# Shaping a nanobody against a bacterial monooxygenase

The starting design is a 122-residue nanobody that rests against a bacterial antibiotic biosynthesis monooxygenase, using all three CDR loops and part of its framework.

Target: MKKMSITVSVSMQVSDFDEWKTMFDSRKSDREEAGINARAYRNVDEPNNACAIGTALSKEVFVSFFSQPVMQEALKNAGVLGPPEIKFLEEA

Starting nanobody: EVQLVESGGRLVRTGGSLRLSCAASGFTVSTTMMGWFRQAPGKEREVVAAIAPKTGNTWHADSVKGRFTISRDNAKNTVYLQMNSLKPEDTAVYYCAAHIKDKTTGEYDVYWGQGTQVTVSS

Predicted starting complex, target first:
């Protein structure tokens, strides 16, 4: 079988990493319901730059999940400052 | 061993209907993100529909919304794609897909069936 999942990287500036991480962890089940499996990372040089990296079934499924009003409100409540930087990646 | 076996693809006239089946083994459909993809010759594979593991909530691509319906029968460990009001542009090989954590590597991966050909004639 051929691997066809998409890797997604979401970089966010956050007001407080620990508050962001708590919100991220609380939504694990919601992400998995959309076929999204992700881990959280902290930029060692910029501690309030949070990154989520994981896989999704497809780019389209991820975009559908990420653009939901409930998700956009969750980002705001987690202290995300400004628009996230999103990259869709494949293994080279 | 994960296996996905699609069936039901055939030649059908414009406006017709067709139901595709995907028999799954080696994992449980009701706890797995499942989807249908299609690939026409010379085109990139595209996602057509998906069904969420626990809730069974569905997603359909705009190009098929209102015409195609993904569903599942958990007792049979099978996923379906009901395709109505078929158009020539729906002609493609249709693939069943599952997004599963590989126990050996710990990484999530997409597992595919062999595909089933759907041809919609004018």

Numbering runs sequentially along each chain, without an antibody scheme. CDR2 gathers around target Glu33, while binder Met33, Phe37, His99 and Val110 surround target Leu57. CDR3 also reaches the target's N-terminus and its strand residues Asn37 and Thr55.

Every structure and binding effect here is a computed estimate, not a measurement. Each design is compared with the template, the best sequence so far.

## 1. G35K/Y111R

Is G35K/Y111R an improvement on the starting template? No, it is a large predicted step backward, with no reliable pose. Binder Gly35 grazes target Leu57, while binder Tyr111 has no lasting contact. Lysine may force bulk and charge against a hydrophobic patch.

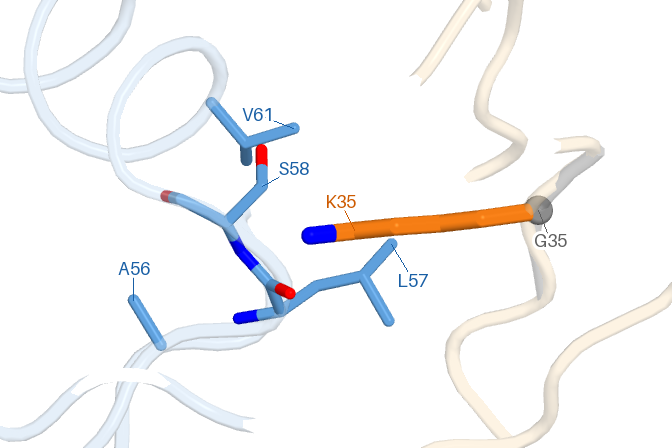
G35K overlaid on the template's pose, with the old residue gray, the new orange, and target Ala56, Leu57, Ser58 and Val61 blue. The close-ups each come from a single predicted structure, whose polar contacts are dashed; only those that persist from model to model count as bonds in the text.

## 2. A52N/H99D

Does A52N/H99D enhance, reduce or preserve affinity? It sharply reduces predicted affinity, and placement becomes uncertain. In the template, Ala52 touches target Glu33, and His99 hydrogen-bonds to target Gly35 and Thr55. A short, charged aspartate probably cannot replace that ring.

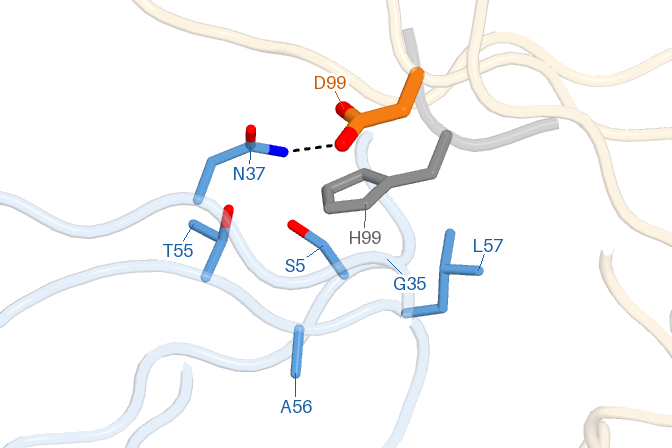
H99D among target Gly35, Thr55, Ala56 and Leu57.

## 3. P53R/Y108T/Y111T

Does P53R/Y108T/Y111T cost any binding? Yes, the predicted loss is large. It replaces binder Pro53, which lies against target Glu33, and binder Tyr108, which lies against target Asn37. Without a dependable pose, the contacts cannot assign blame.

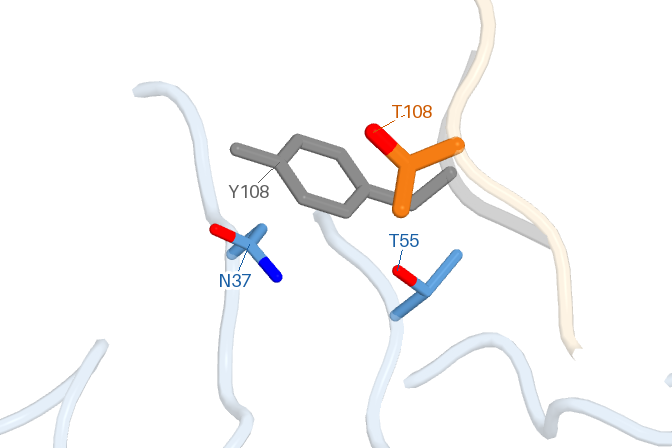
Y108T overlaid on the template's pose, near target Asn37 and Thr55.

## 4. Y108G/V110Q

Does Y108G/V110Q improve on the template? Yes, predicted binding improves greatly, and this becomes the template. Binder Gly108 trades ring packing on target Asn37 for a backbone hydrogen bond to target Thr55. Binder Gln110 keeps valine's contacts with target Ser5 and Leu57 and adds a hydrogen bond to the Leu57 backbone.

Glycine may let the loop approach the strand, while glutamine supplies an amide that valine lacks. Together they seem to outweigh binder His99's lost bond to target Gly35.

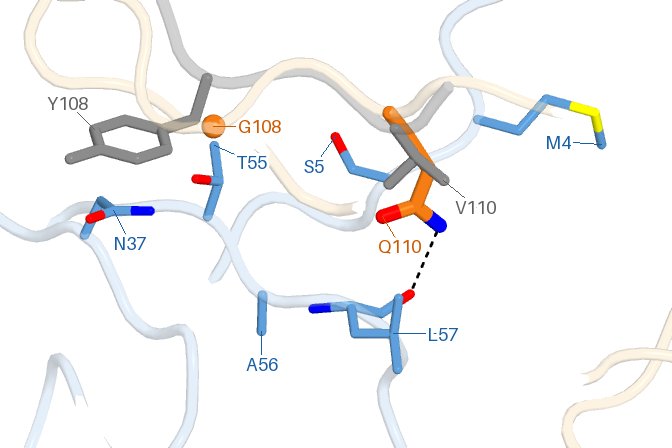
Y108G/V110Q with target Ser5, Asn37, Thr55 and Leu57.

## 5. T55Y/E107N

How does T55Y/E107N affect affinity? It is predicted to reduce it. Binder Tyr55 still touches target Glu33 but loses threonine's hydrogen bond, while binder Asn107 meets target Thr55 as glutamate does. Tyrosine's hydroxyl probably sits too far out to keep the bond.

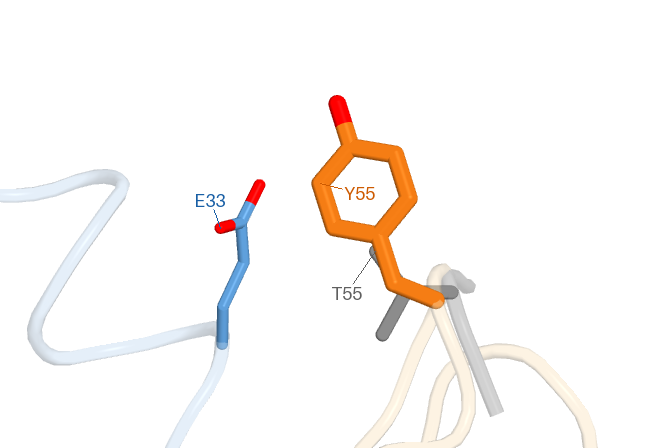
T55Y beside target Glu33.

## 6. A52S/K54R/K103E

Is any binding sacrificed with A52S/K54R/K103E? No, modelled binding improves, and all three mutations carry forward. Binder Ser52 keeps alanine's packing on target Glu33 and hydrogen-bonds to its backbone, and binder Asn57 also gains a bond to that glutamate. Neither Arg54 nor Glu103 steadily touches the target, so the small added hydroxyl is a plausible, though unproven, explanation.

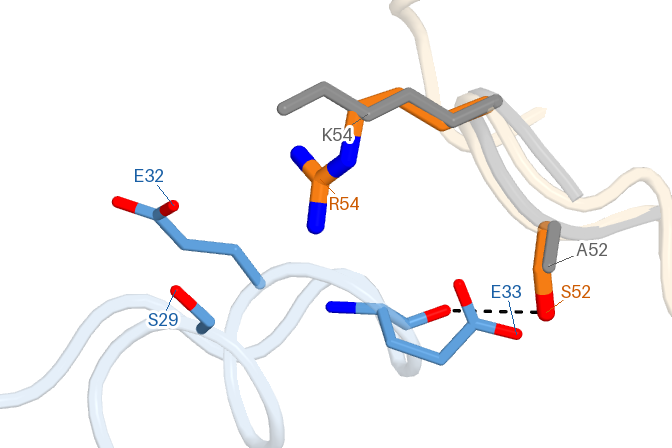
A52S/K54R near target Ser29, Glu32 and Glu33.

## 7. E107R/Q110L

Is E107R/Q110L a step forward? No, the prediction is a step backward. Binder Arg107 still meets target Thr55, but binder Leu110 loses the packing and hydrogen bond to target Leu57. Binder Asp109's salt bridge to target Lys3 also disappears. New backbone bonds, including those to target Lys3 and Ser5, apparently fail to compensate.

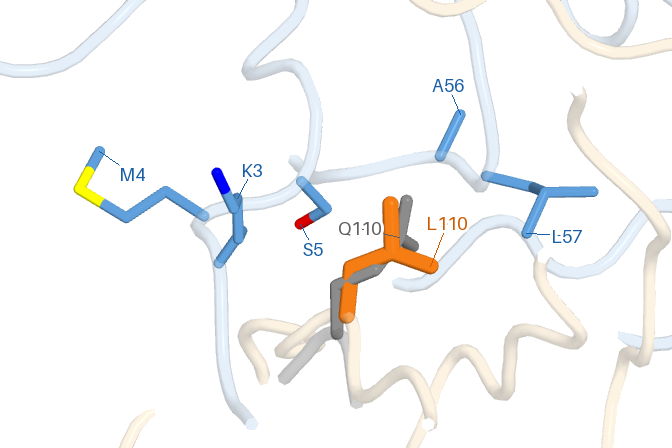
Q110L with target Lys3, Ser5 and Leu57.

## 8. S52D/G108P/D109S

Does S52D/G108P/D109S raise, lower or maintain affinity? It lowers predicted affinity severely, leaving no convincing pose. Three interactions are plausibly at risk: aspartate brings like charge toward target Glu33, proline constrains the backbone that bonds to target Thr55, and serine cannot form a salt bridge with target Lys3.

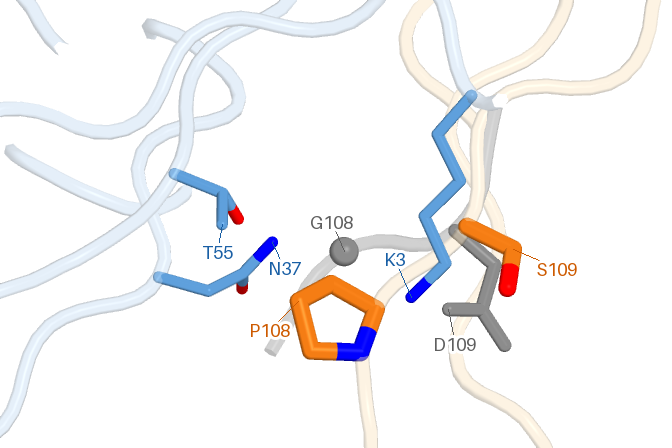
G108P/D109S overlaid on the template's pose, near target Lys3, Asn37 and Thr55.

## 9. S52Y/R54Y/G108T

Does S52Y/R54Y/G108T carry a binding penalty? Yes, a heavy one is predicted, and the pose is unresolved. Binder Arg54 has no stable contact to lose, but Ser52 and Gly108 bond to target Glu33 and Thr55 respectively. Larger replacements may crowd both sites.

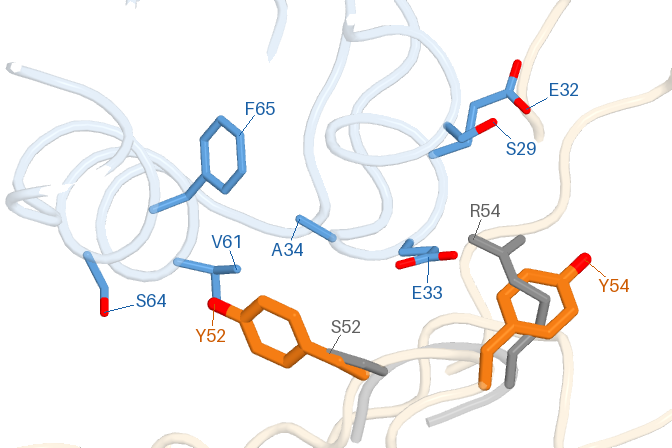
S52Y/R54Y near target Glu32, Glu33, Ala34 and Val61.

## 10. S52L/G106D/D109N

Does S52L/G106D/D109N outperform the template? No, it is expected to bind less well. Binder Leu52 touches target Glu33 without serine's hydrogen bond, and neutral Asn109 lets go of target Lys3. These losses seem to outweigh new contacts, including binder Asp106 with target Arg39 and binder Lys101 with target Glu32.

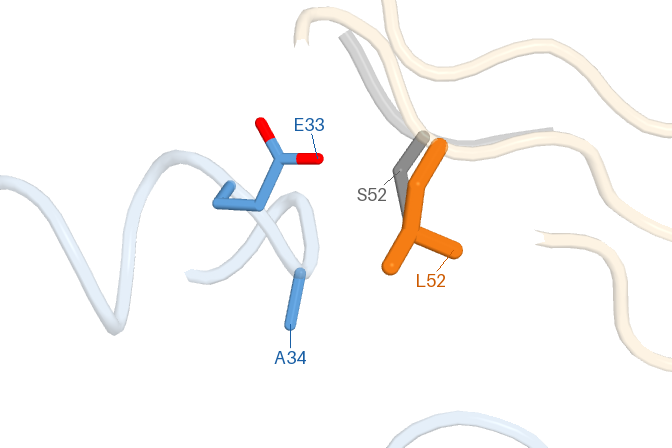
S52L beside target Glu33 and Ala34.

## 11. S52Y/T55K

What does S52Y/T55K do to affinity? Computed affinity falls steeply. Binder Tyr52 shifts onto target Ala34, and Lys55 forms a salt bridge with target Glu33. The template's hydrogen bonds from Ser52, Thr55 and Asn57 are gone, suggesting that this glutamate is better served by compact polar groups than by one opposite charge.

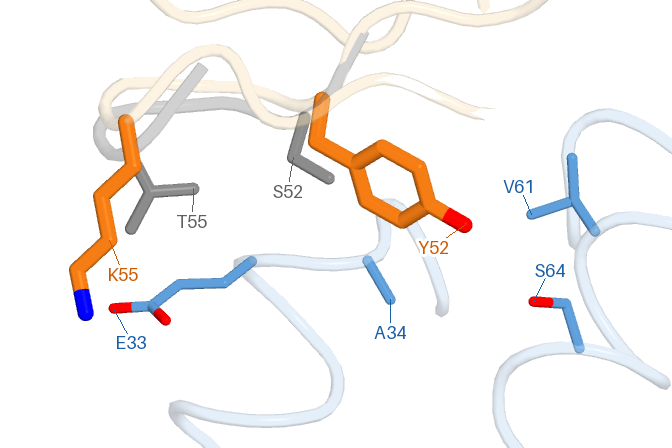
S52Y/T55K with target Glu33, Ala34 and Val61.

## 12. T55S/Q110L

Does T55S/Q110L cost anything? Yes, predicted binding weakens. Binder Ser55 keeps a hydrogen bond to target Glu33 but, lacking threonine's methyl, loses the packing. Binder Leu110 settles on target Met4 and Ser5, away from Leu57. Both Leu110 designs give up the Leu57 backbone bond, which argues for glutamine's amide.

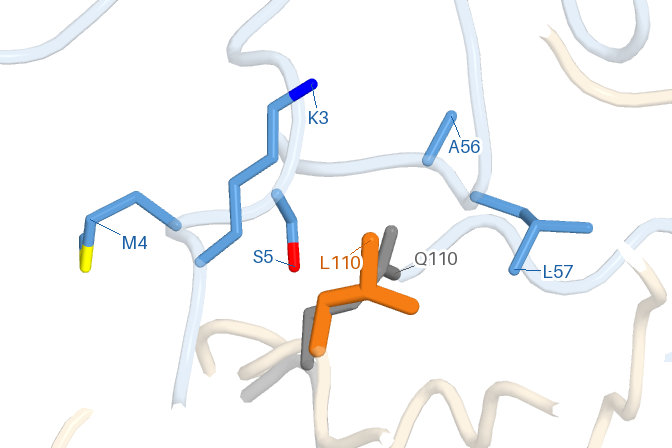
Q110L near target Met4, Ser5 and Leu57.

## 13. H99W/G108N

Is H99W/G108N better than the template? No, it is predicted to be far worse. Binder Trp99 leans on target Gly35 and Leu57 but loses histidine's hydrogen bond to target Thr55. Binder Asn108 only brushes that threonine, so both bonds to it vanish. A new salt bridge from binder Arg54 to target Glu33 appears insufficient to offset this.

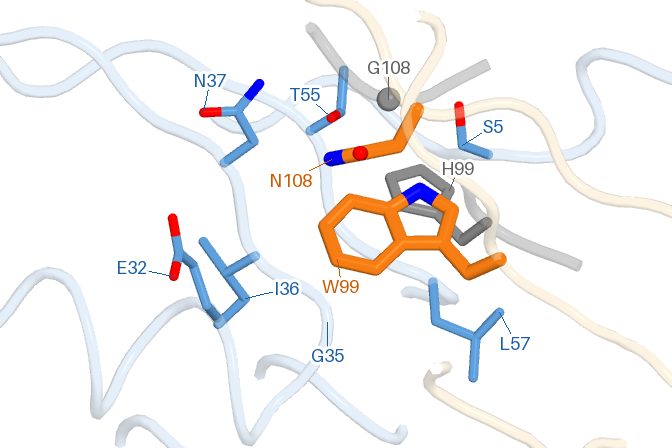
H99W/G108N among target Gly35, Asn37, Thr55 and Leu57.

## 14. G35Y/H99Y/E107Y

Is G35Y/H99Y/E107Y affinity-enhancing, reducing or neutral? It is strongly reducing in the prediction, with no trustworthy placement. Binder positions 35 and 99 both border target Leu57, where two tyrosines may not fit. The effect of Tyr107, replacing a glutamate that touches target Thr55, cannot be separated out.

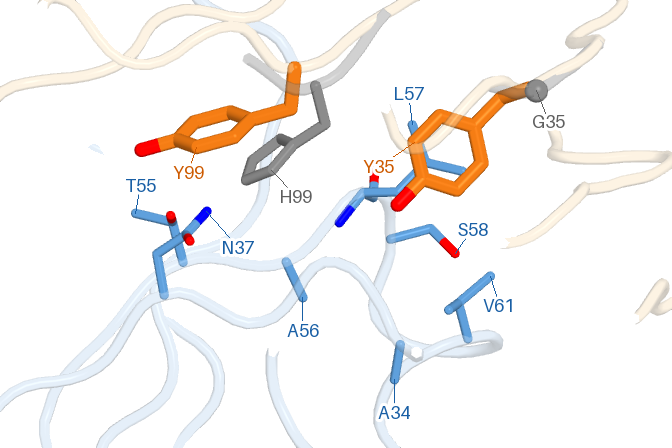
G35Y/H99Y overlaid on the template's pose, near target Thr55, Ala56 and Leu57.

## 15. S52N/Q110Y

Does S52N/Q110Y give up any binding? Yes, a great deal by prediction, and no clear pose emerges. Binder Ser52 and Gln110 hydrogen-bond to the target backbone at Glu33 and Leu57. Such bonds demand precise reach, which the replacements probably lack despite their polar groups.

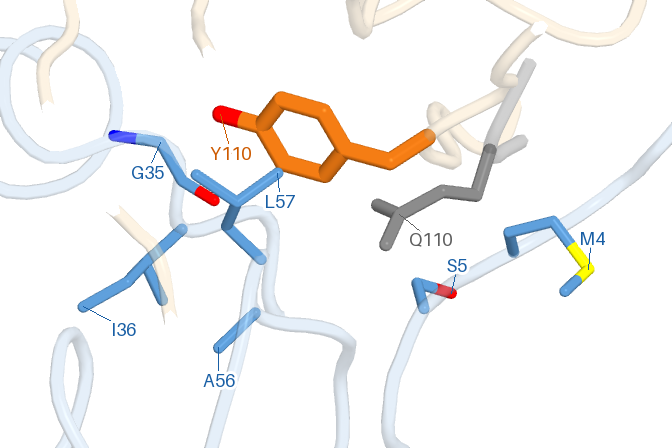
Q110Y with target Met4, Ser5 and Leu57.

## 16. T32W/E107L

Is T32W/E107L an improvement? Yes, predicted binding strengthens, and this becomes the template. Binder position 107 moves from target Thr55 to Arg39 and Gly54, where leucine's hydrocarbon may suit the strand surface and arginine's aliphatic stem. At target Glu33, binder Thr55 gains a backbone bond as Asn57 loses its bond. Binder Trp32 makes no persistent contact, though an indirect contribution remains possible.

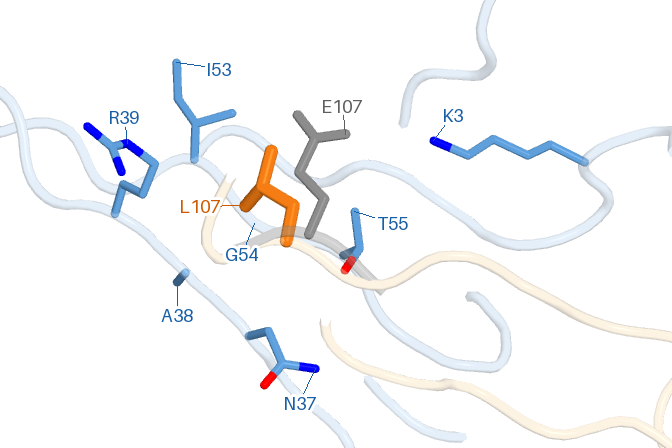
E107L near target Arg39, Gly54 and Thr55.

## 17. W59R/H99V

Where does W59R/H99V leave affinity? Its modelled affinity is much lower. Binder Arg59 loses tryptophan's packing on target Glu60 and Val61. Binder Val99 still touches target Leu57 but cannot make histidine's bond to target Thr55. Binder Met33, Phe37 and Val47 also shed contacts, suggesting a broadly loosened interface.

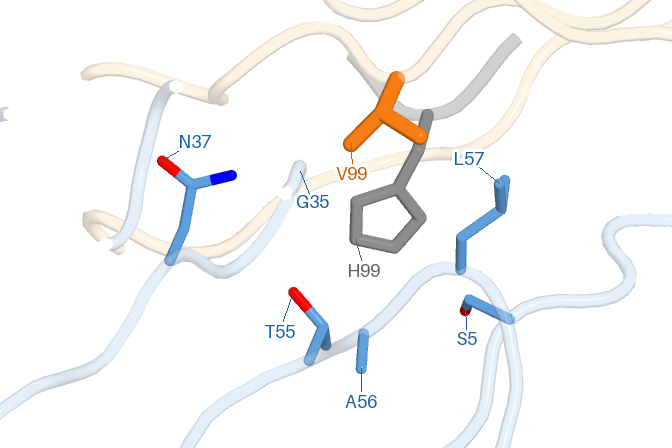
H99V beside target Thr55, Ala56 and Leu57.

## 18. P53Q/L107F

Is there a binding cost to P53Q/L107F? Yes, a loss is predicted. Binder Phe107 keeps leucine's contacts and adds target Thr55. However, binder Gln53 loses proline's contact with target Glu33, and binder Thr55 loses its backbone bond there. Proline's rigidity may help hold CDR2 in shape.

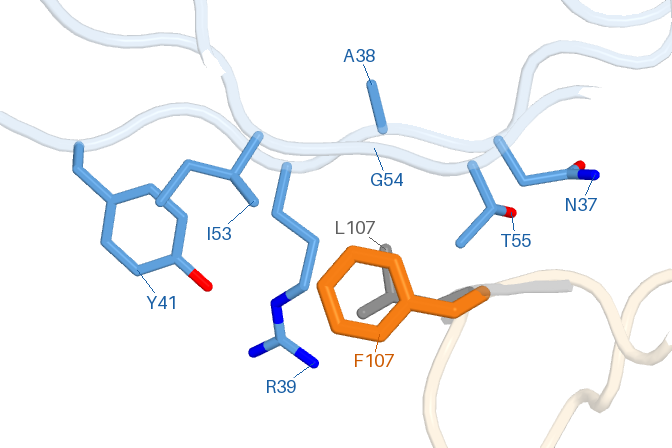
L107F with target Arg39, Gly54 and Thr55.

## The resulting design and its lessons

The best overall is design 16, carrying T32W/A52S/K54R/K103E/E107L/Y108G/V110Q. It has a confidently modelled interface and is predicted to bind far better than the starting nanobody.

Final sequence: EVQLVESGGRLVRTGGSLRLSCAASGFTVSTWMMGWFRQAPGKEREVVAAISPRTGNTWHADSVKGRFTISRDNAKNTVYLQMNSLKPEDTAVYYCAAHIKDETTGLGDQYWGQGTQVTVSS

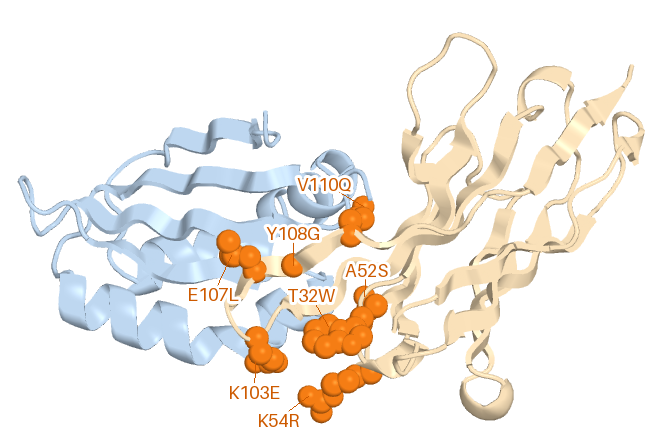
The whole complex, with the target pale blue, the binder pale orange and the mutated side chains as orange spheres.

Because mutations arrive in groups, individual preferences are inferences. Around target Glu33, the predictions favor a compact CDR2, with small hydroxyl side chains at binder 52 and 55 and proline at 53. Along target Thr55 to Leu57, they favor hydrogen bonds from binder His99, the Gly108 backbone and the Gln110 amide.

Binder Met33, Phe37, Val47 and Trp59 supply packing across target Leu57 to Val61. Binder Leu107 offers a hydrophobic surface to target Arg39 and Gly54, and acidic Asp109 pairs with target Lys3.

The predictions disfavor bulk at binder 35, 52 and 108, replacement of His99, and trading well-placed hydrogen bonds for extra packing or charge.